The starting design is a 63-residue minibinder that lays two helices against the natural killer cell antigen CD94 from Cryptodira, or possibly a single domain of that protein. Nothing here rests on binding measurements: every structure and every effect is a prediction.

Target sequence: CPENWFPHGEKCYHFSTETRSWLESQKACCSSGSRLLLIENKEELVEQDFISPLAHSHWIGLSRDRTDKPWMWGNGTAFSTDHSLTGLQKGYMDGDCAFIIGGDLTSGPCNDAKRYICEQLVL

Starting design: DNARFMRRFRSKLQMIANFIRTMLEQGVDREETMSAARKSLEKVLERYREHRREMRRRGIPLQ

A model of the two together, with the target as the first chain:
């Protein structure tokens, strides 16, 4: 893993200390050869459930084109409520970008400046 | 299997420790950092207890 990135499993994780809009956060992760955090399936959700409590208002790689469109991960996979990731239930917010606060997934305006989490595969 | 679980368990503990060190060095509020780390550790320990119960149920000794 790069310096100050945190290895776990097949990935390296980076928690920013600076704040950026969602789009600028995505670009920042890409500049490091990484991407905003993805949770691809239920096994990964369980294995990585210790990560979300570490996040305090951090952008992740989940967004939607507009309010009535499905949430999509950065790899093109649709978000599924069957994965039991919390926070997007009736707490549906104005804003088309997702972040984690207090271990809960929620949404906010994409132009808000927040810290962000990058991930990188290390296979 | 138990060996794979224990490797990942230790890796999670190391990640939490590295998180604390890095965030404090970068000037993140101490109480905020420790509160986040404690919540994360509670999740890791919960998974460990679940794993331990499953190993006992199957009669598999822990390492």
């Amino acid at each position: 893993c790069p310096e100050n990135w945190f290895p776990h499993g097949e990935k390296c994780y980076h928690f920013s200390t600076e704040t950026r809009s969602w789009l600028e956060s995505q670009k920042a992760c890409c500049s490091s050869g990484s991407r905003l955090l993805l949770i691809e399936n239920k096994e990964e959700l369980v294995e990585q459930d210790f990560i979300s409590p570490l996040a305090h208002s951090h952008w992740i790689g989940l967004s939607r084109d507009r309010t009535d469109k499905p949430w999509m991960w950065g790899n093109g996979t649709a978000f599924s409520t069957d994965h039991s990731l919390t926070g997007l239930q009736k707490g549906y917010m104005d804003g088309d970008c997702a972040f984690i606060i207090g271990g809960d997934l929620t949404s906010g305006p994409c132009n808000d400046a927040k810290r962000y989490i990058c991930e990188q595969l290390v296979l | 299997d138990n060996a794979r679980f224990m490797r990942r368990f230790r890796s999670k503990l190391q990640m939490i420790a590295n998180f604390i060190r890095t965030m404090l060095e970068q000037g993140v509020d101490r109480e905020e950092t420790m509160s986040a780390a404690r919540k994360s550790l509670e999740k890791v320990l919960e998974r460990y207890r679940e794993h331990r119960r499953e190993m006992r149920r199957r009669g598999i000794p822990l390492q």

The binder's first helix crosses the target's strand residues Phe6, His8, Tyr13 and Phe15, while the second runs along a target helix bearing Asp49, Phe50 and Leu54. Between these two parts of the target, the binder's Met15 and Phe19 settle into a largely hydrophobic patch. Around it, the binder's Arg8 and Lys12 form salt bridges with the target's Glu47, its Arg47 with Asp49, and its Glu32 with Arg115. Mutations always refer to the binder, and each mutant is built on and compared with the best design so far, initially the starting design.

With F5W and E42A together, predicted binding is essentially unchanged. Neither position, one in each helix, keeps a steady contact with the target before or after mutation, which probably explains the tolerance. Elsewhere, the binder's Met23 reaches the target's Phe6 and its Arg8 loses the salt bridge to Glu47. The starting design is retained.

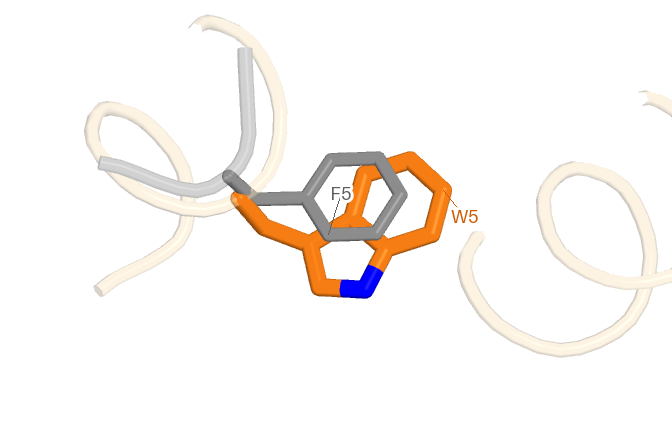
The F5W site has no target residue near enough to draw; in all close-ups the old side chain is gray, the new one orange and target residues blue. In every panel, a dashed line is a polar contact in that particular model; only those that persist from model to model count as bonds in the text.

The pair N18H and F19P is predicted to be harmful, and the mutant cannot be placed reliably on the target. In the first helix, Asn18 rested on the target's Phe6, and Phe19 on its Phe6, Phe15 and Leu54. Proline removes that ring and interrupts helical hydrogen bonding, making it the likelier culprit, though the mutations are not separated.

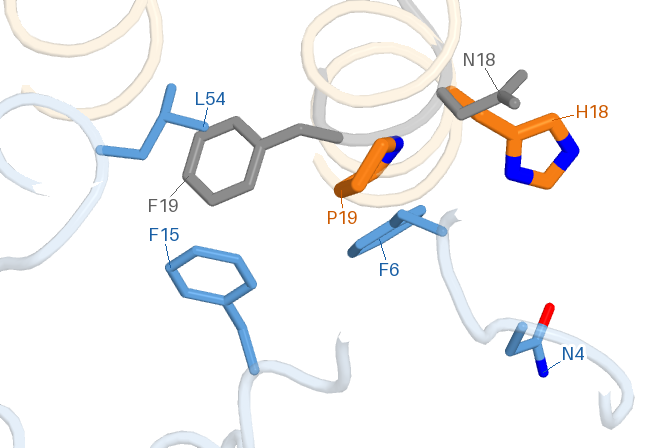
N18H and F19P, superposed on the earlier design's pose, with the target's Asn4, Phe6, Phe15 and Leu54.

A37F comes out far behind in the prediction, with no dependable binding mode. Ala37, in the second helix, only grazes the target's Leu54. A phenyl ring may need more room than exists there, crowding either the target or the binder's own helices.

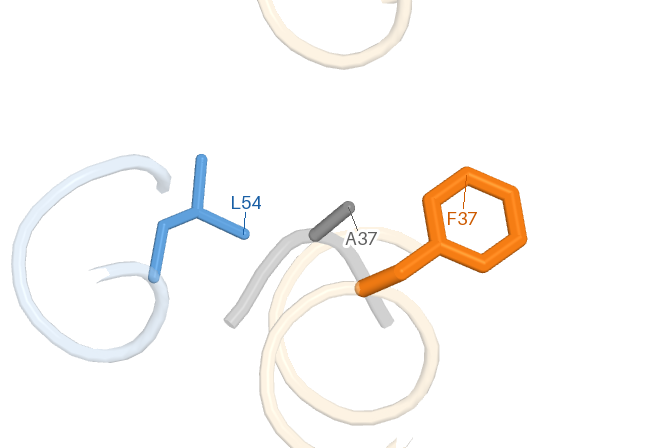
A37F beside the target's Leu54.

Predicted binding is reduced by V28E with V44E, and the arrangement of the complex becomes uncertain. Val28 lies in a loop at the fringe of the target's Thr17 and Arg115, whereas Val44, in the second helix, lies against its Phe50. Placing a carboxylate against that aromatic ring is plausibly costly, but either mutation could contribute.

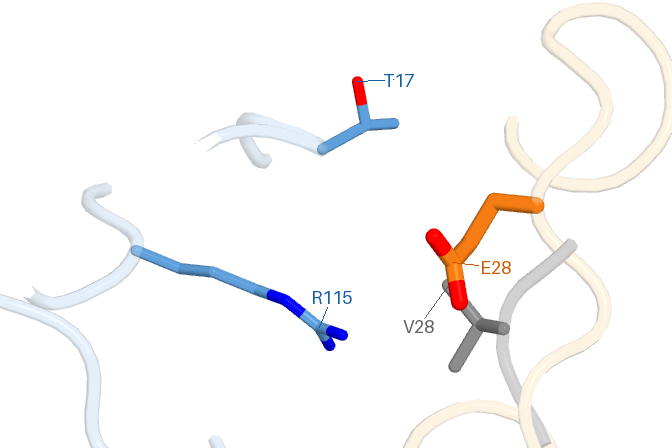
V28E near the target's Thr17 and Arg115.

Combining M15I and A37I is predicted to be very harmful and yields no convincing complex. Met15 reached the target's Phe6, Tyr13, Phe50 and Ile51, a span that the shorter, branched isoleucine may not cover. Ile37 also adds bulk near the target's Leu54, where phenylalanine fared badly, so the blame cannot be assigned.

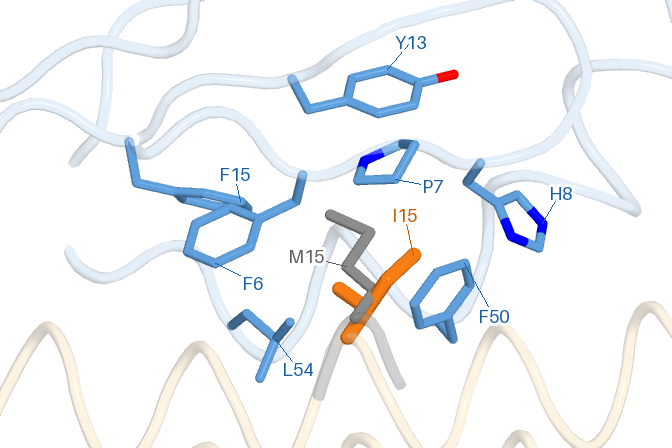
M15I among the target's Phe6, His8, Tyr13, Phe15, Phe50 and Leu54.

With N18K, predicted binding is improved. Like asparagine, lysine lies against the target's Phe6, but it adds a hydrogen bond to the backbone of Trp5. Its long chain seems well suited to crossing the ring and delivering an amino group beyond it. The binder's Met23 also gains contact with Phe6. This mutant becomes the best design so far.

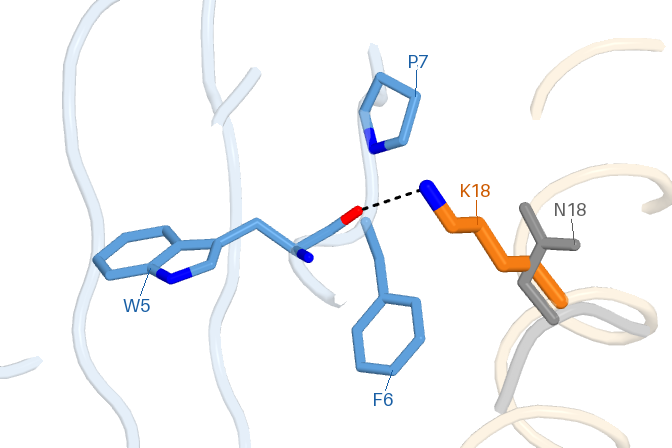
N18K with the target's Trp5, Phe6 and Pro7.

R47M comes out behind in the prediction and is not kept. Arg47, in the second helix, formed a salt bridge with the target's Asp49, whereas neutral methionine merely brushes Val46, Asp49 and Phe50. The binder's Lys43 takes up a bridge to Asp49 and touches Pro53, but apparently does not compensate; its Arg8 also stops resting against the target's Glu47.

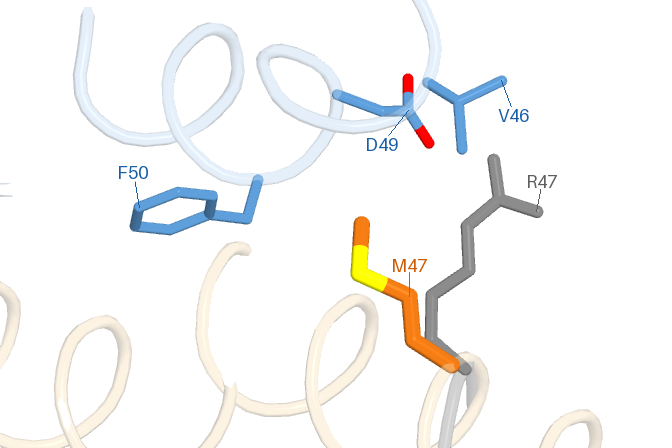
R47M facing the target's Val46, Asp49 and Phe50.

Under M15Y and I16V, predicted binding is greatly reduced and no trustworthy pose emerges. Tyrosine would bring a hydroxyl into the hydrophobic hollow that Met15 occupied, perhaps without a hydrogen-bonding partner. Valine shortens the side chain with which Ile16 met the target's Phe50. Either could undermine the first helix's fit.

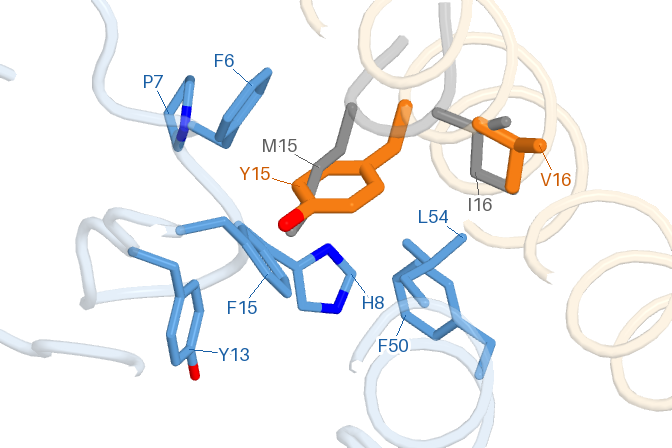
M15Y and I16V with the target's Phe6, His8, Tyr13, Phe15, Phe50 and Leu54.

The double mutant K12D and E32K falls far behind in the prediction, its position on the target unresolved. Lys12 lay along the target's His8 and Phe50, near the acidic Glu47, while Glu32 touched His56 and paired with Arg115. Both charge reversals could set like charges together, although their separate costs are unknown.

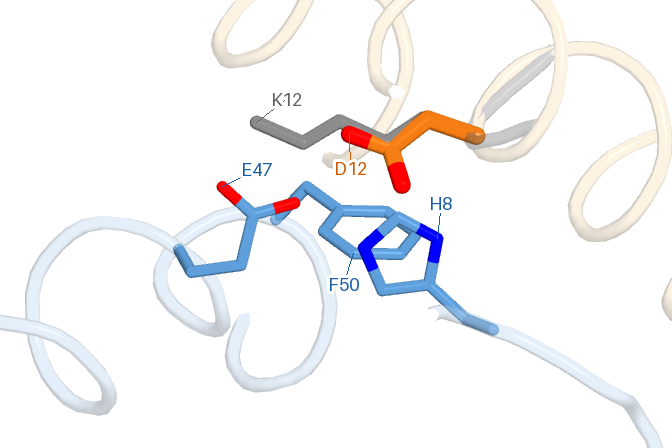
K12D, overlaid on the earlier design's pose, with the target's His8, Glu47 and Phe50.

K39G is predicted to be strongly harmful, leaving the binder without a well-defined pose. Lys39 makes only glancing contact with the target's Pro53, so the contacts do not explain the loss. Glycine favors helices poorly and may loosen the second helix amid its interface residues.

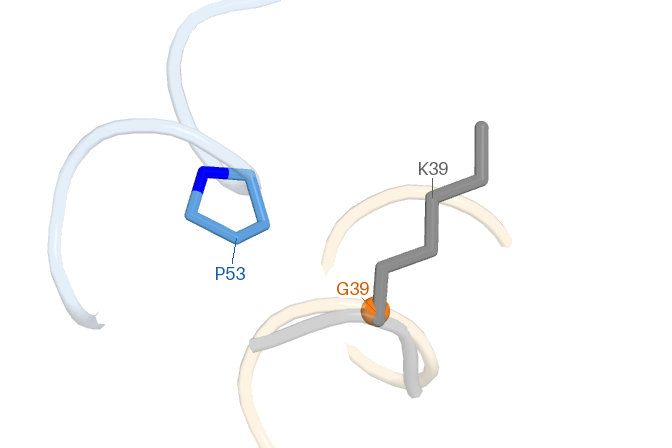
K39G near the target's Pro53.

F19W is predicted to be harmless but brings no clear gain, and it is not adopted. Tryptophan covers the same target residues as phenylalanine, namely Phe6, Phe15 and Leu54, suggesting that the site accepts either ring. The binder's Lys39 and Lys43 settle against the target's Pro53, while its Arg8 and Met23 lose their packing with Glu47 and Phe6, respectively.

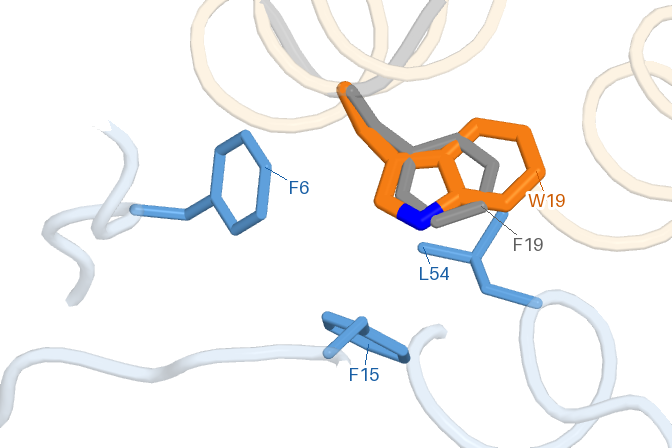
F19W against the target's Phe6, Phe15 and Leu54.

Predicted binding is sharply reduced when I16F accompanies T22F, and no reliable complex is obtained. Ile16 sat against the target's Phe50, and Thr22 against its Asn4 and Phe6. Both are compact residues of the first helix, and a ring at either position might prop that helix away from the surface.

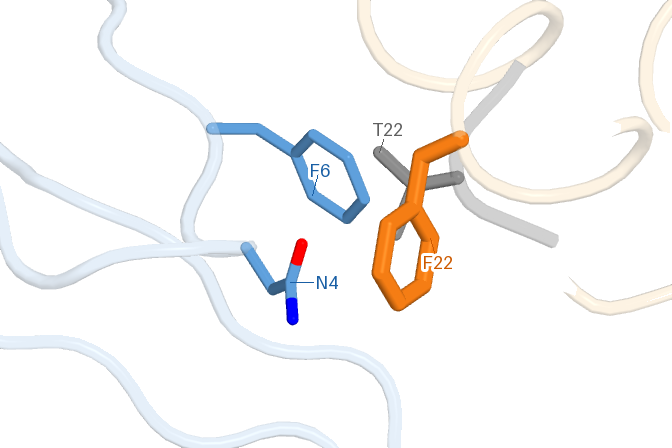
T22F, placed on the earlier design's pose, with the target's Asn4 and Phe6.

T22V with Y48L comes out ahead in the prediction and becomes the best design so far. Valine preserves threonine's shape and its contacts with the target's Asn4 and Phe6, while exchanging a hydroxyl for a methyl that may suit the aromatic neighbor better. Position 48 has no lasting target contact as either residue, though leucine could help the second helix form. Neither mutation can be credited alone.

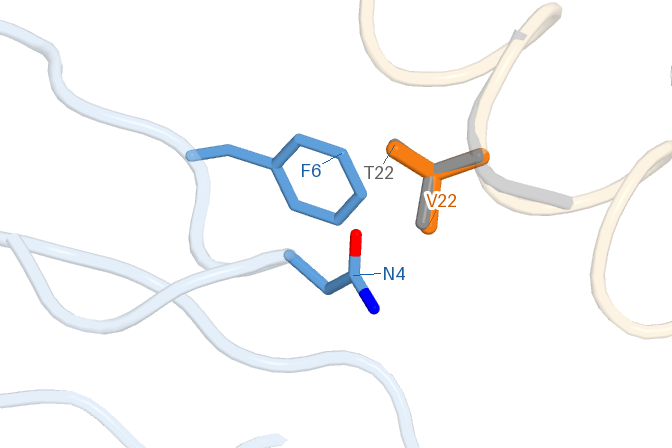
T22V beside the target's Asn4 and Phe6.

E32R and R47K together are predicted to be highly detrimental, and the binding mode is left in doubt. Arginine at 32 would confront the target's Arg115 with another positive charge in place of a salt bridge. Lysine at 47 keeps its charge, but is shorter than arginine and may pair less well with the target's Asp49. The reversal is the more obvious suspect, though it is not isolated.

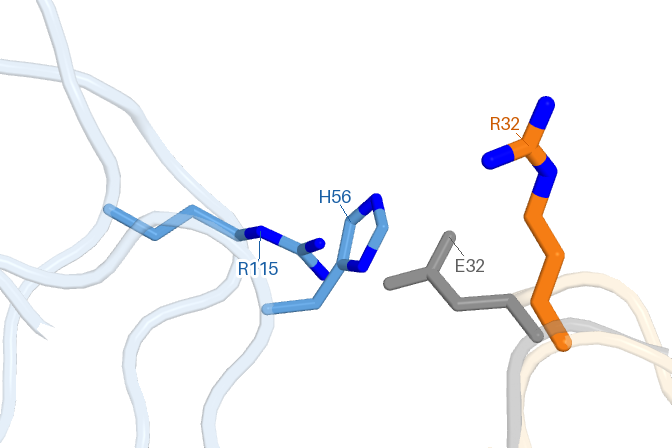
E32R, superposed on the earlier design's pose, with the target's His56 and Arg115.

On its own, E32L reduces predicted binding. Leucine still touches the target's His56 but cannot pair with Arg115, which suggests that the negative charge itself is useful, in keeping with the mutants that reversed it. New contacts from the second helix to the target's Pro53 and Val46 do not offset the loss, and the binder's Met23 slips off the target's Phe15.

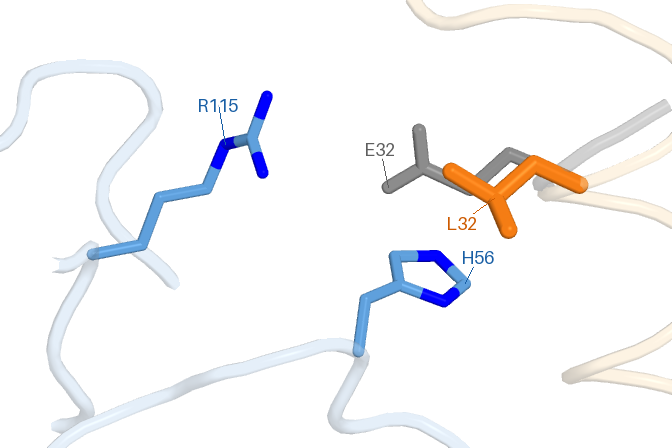
E32L next to the target's His56 and Arg115.

K43N is predicted to be harmful. Lys43, in the second helix, stretched across the target's Asp49 and Phe50. Asparagine gives up that packing for a hydrogen bond to the backbone of Asp49, and the binder's Met15 loses touch with the target's Ile51. The new bond seems worth less than a long, positive side chain on this acidic edge.

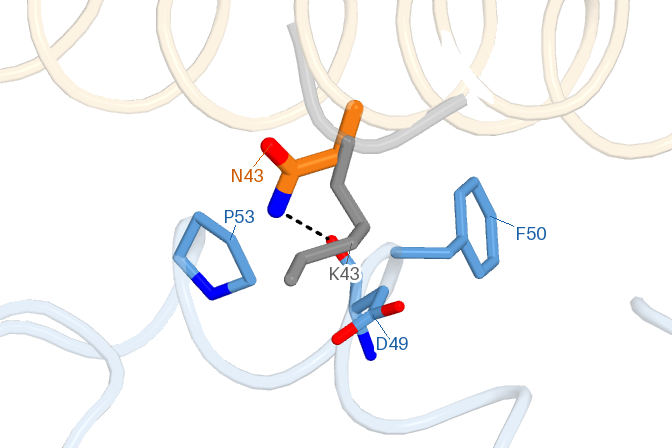
K43N with the target's Asp49, Phe50 and Pro53.

F19L lands far behind in the prediction and gives no credible pose. Leucine remains hydrophobic, but lacks the broad, flat face that phenylalanine presented to the target's Phe6, Phe15 and Leu54. Since tryptophan was tolerated, this position appears to need a large aromatic side chain.

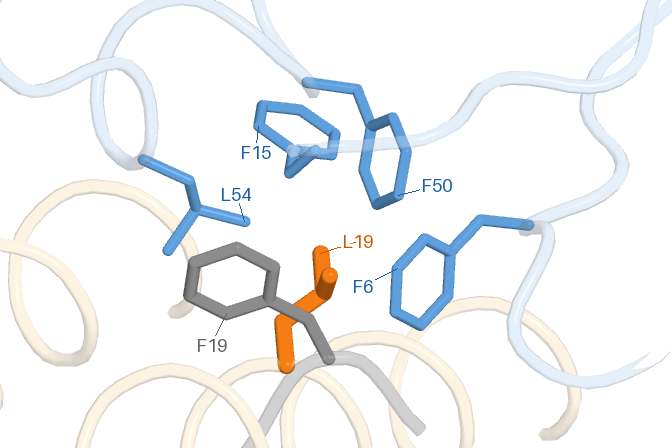
F19L among the target's Phe6, Phe15, Phe50 and Leu54.

M15F improves predicted binding, making this the best design so far. The ring keeps methionine's contacts with the target's Phe6, Tyr13, Phe50 and Ile51, and extends to its His8, Phe15 and Leu54. It probably fills the aromatic hollow more completely. The earlier tyrosine mutant may therefore have suffered from its hydroxyl or from the accompanying I16V, more than from the ring itself.

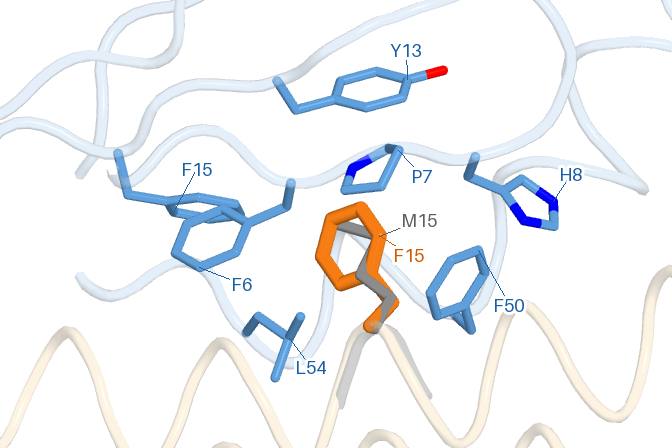
M15F surrounded by the target's Phe6, His8, Tyr13, Phe15, Phe50 and Leu54.

A37T leaves predicted binding much as it was and is not carried forward. Threonine turns alanine's marginal contact with the target's Leu54 into proper packing, without evident benefit. The position seems to allow a modest increase in size, though not a phenyl ring.

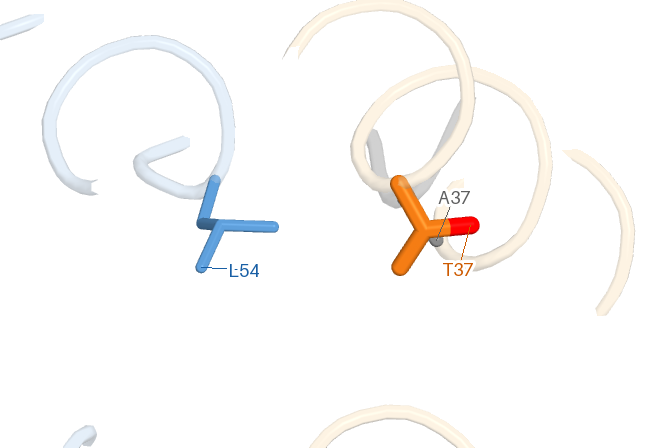
A37T against the target's Leu54.

The best design overall carries M15F, N18K, T22V and Y48L. It comes out far ahead of the starting design in the prediction, with a confidently modelled interface.

Final design: DNARFMRRFRSKLQFIAKFIRVMLEQGVDREETMSAARKSLEKVLERLREHRREMRRRGIPLQ

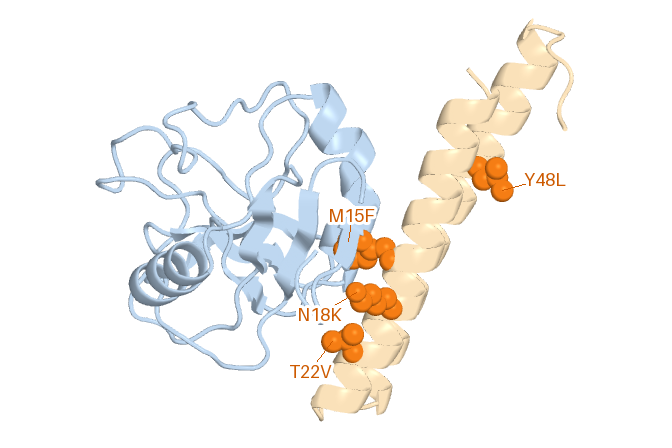
The whole final complex, with the target in pale blue, the binder in pale orange and side chains that differ from the start as orange spheres.

The predictions favor a binder that fills the target's hydrophobic patch, formed by Phe6, Tyr13, Phe15, Phe50, Ile51 and Leu54, with aromatic rings: phenylalanine at binder position 15, and phenylalanine or tryptophan at 19. Compact nonpolar residues at 16, 22 and 44 border this core in the best design, although those positions were varied only in double mutants. At the rim, the favored residues are lysine at 18 to reach the backbone of the target's Trp5, glutamate at 32 opposite its Arg115, and lysine at 43 and arginine at 47 beside its Asp49. The binder's Arg8 and Lys12 likewise keep positive charge near the target's Glu47.

The predictions disfavor shrinking position 19 to leucine, putting a bulky ring at 37, introducing glycine or probably proline into the contacting helices, and removing or reversing the complementary charges at the rim. An added contact is not enough in itself; the changes that help in the models fit the local surface while preserving the packing and charge pairing around them.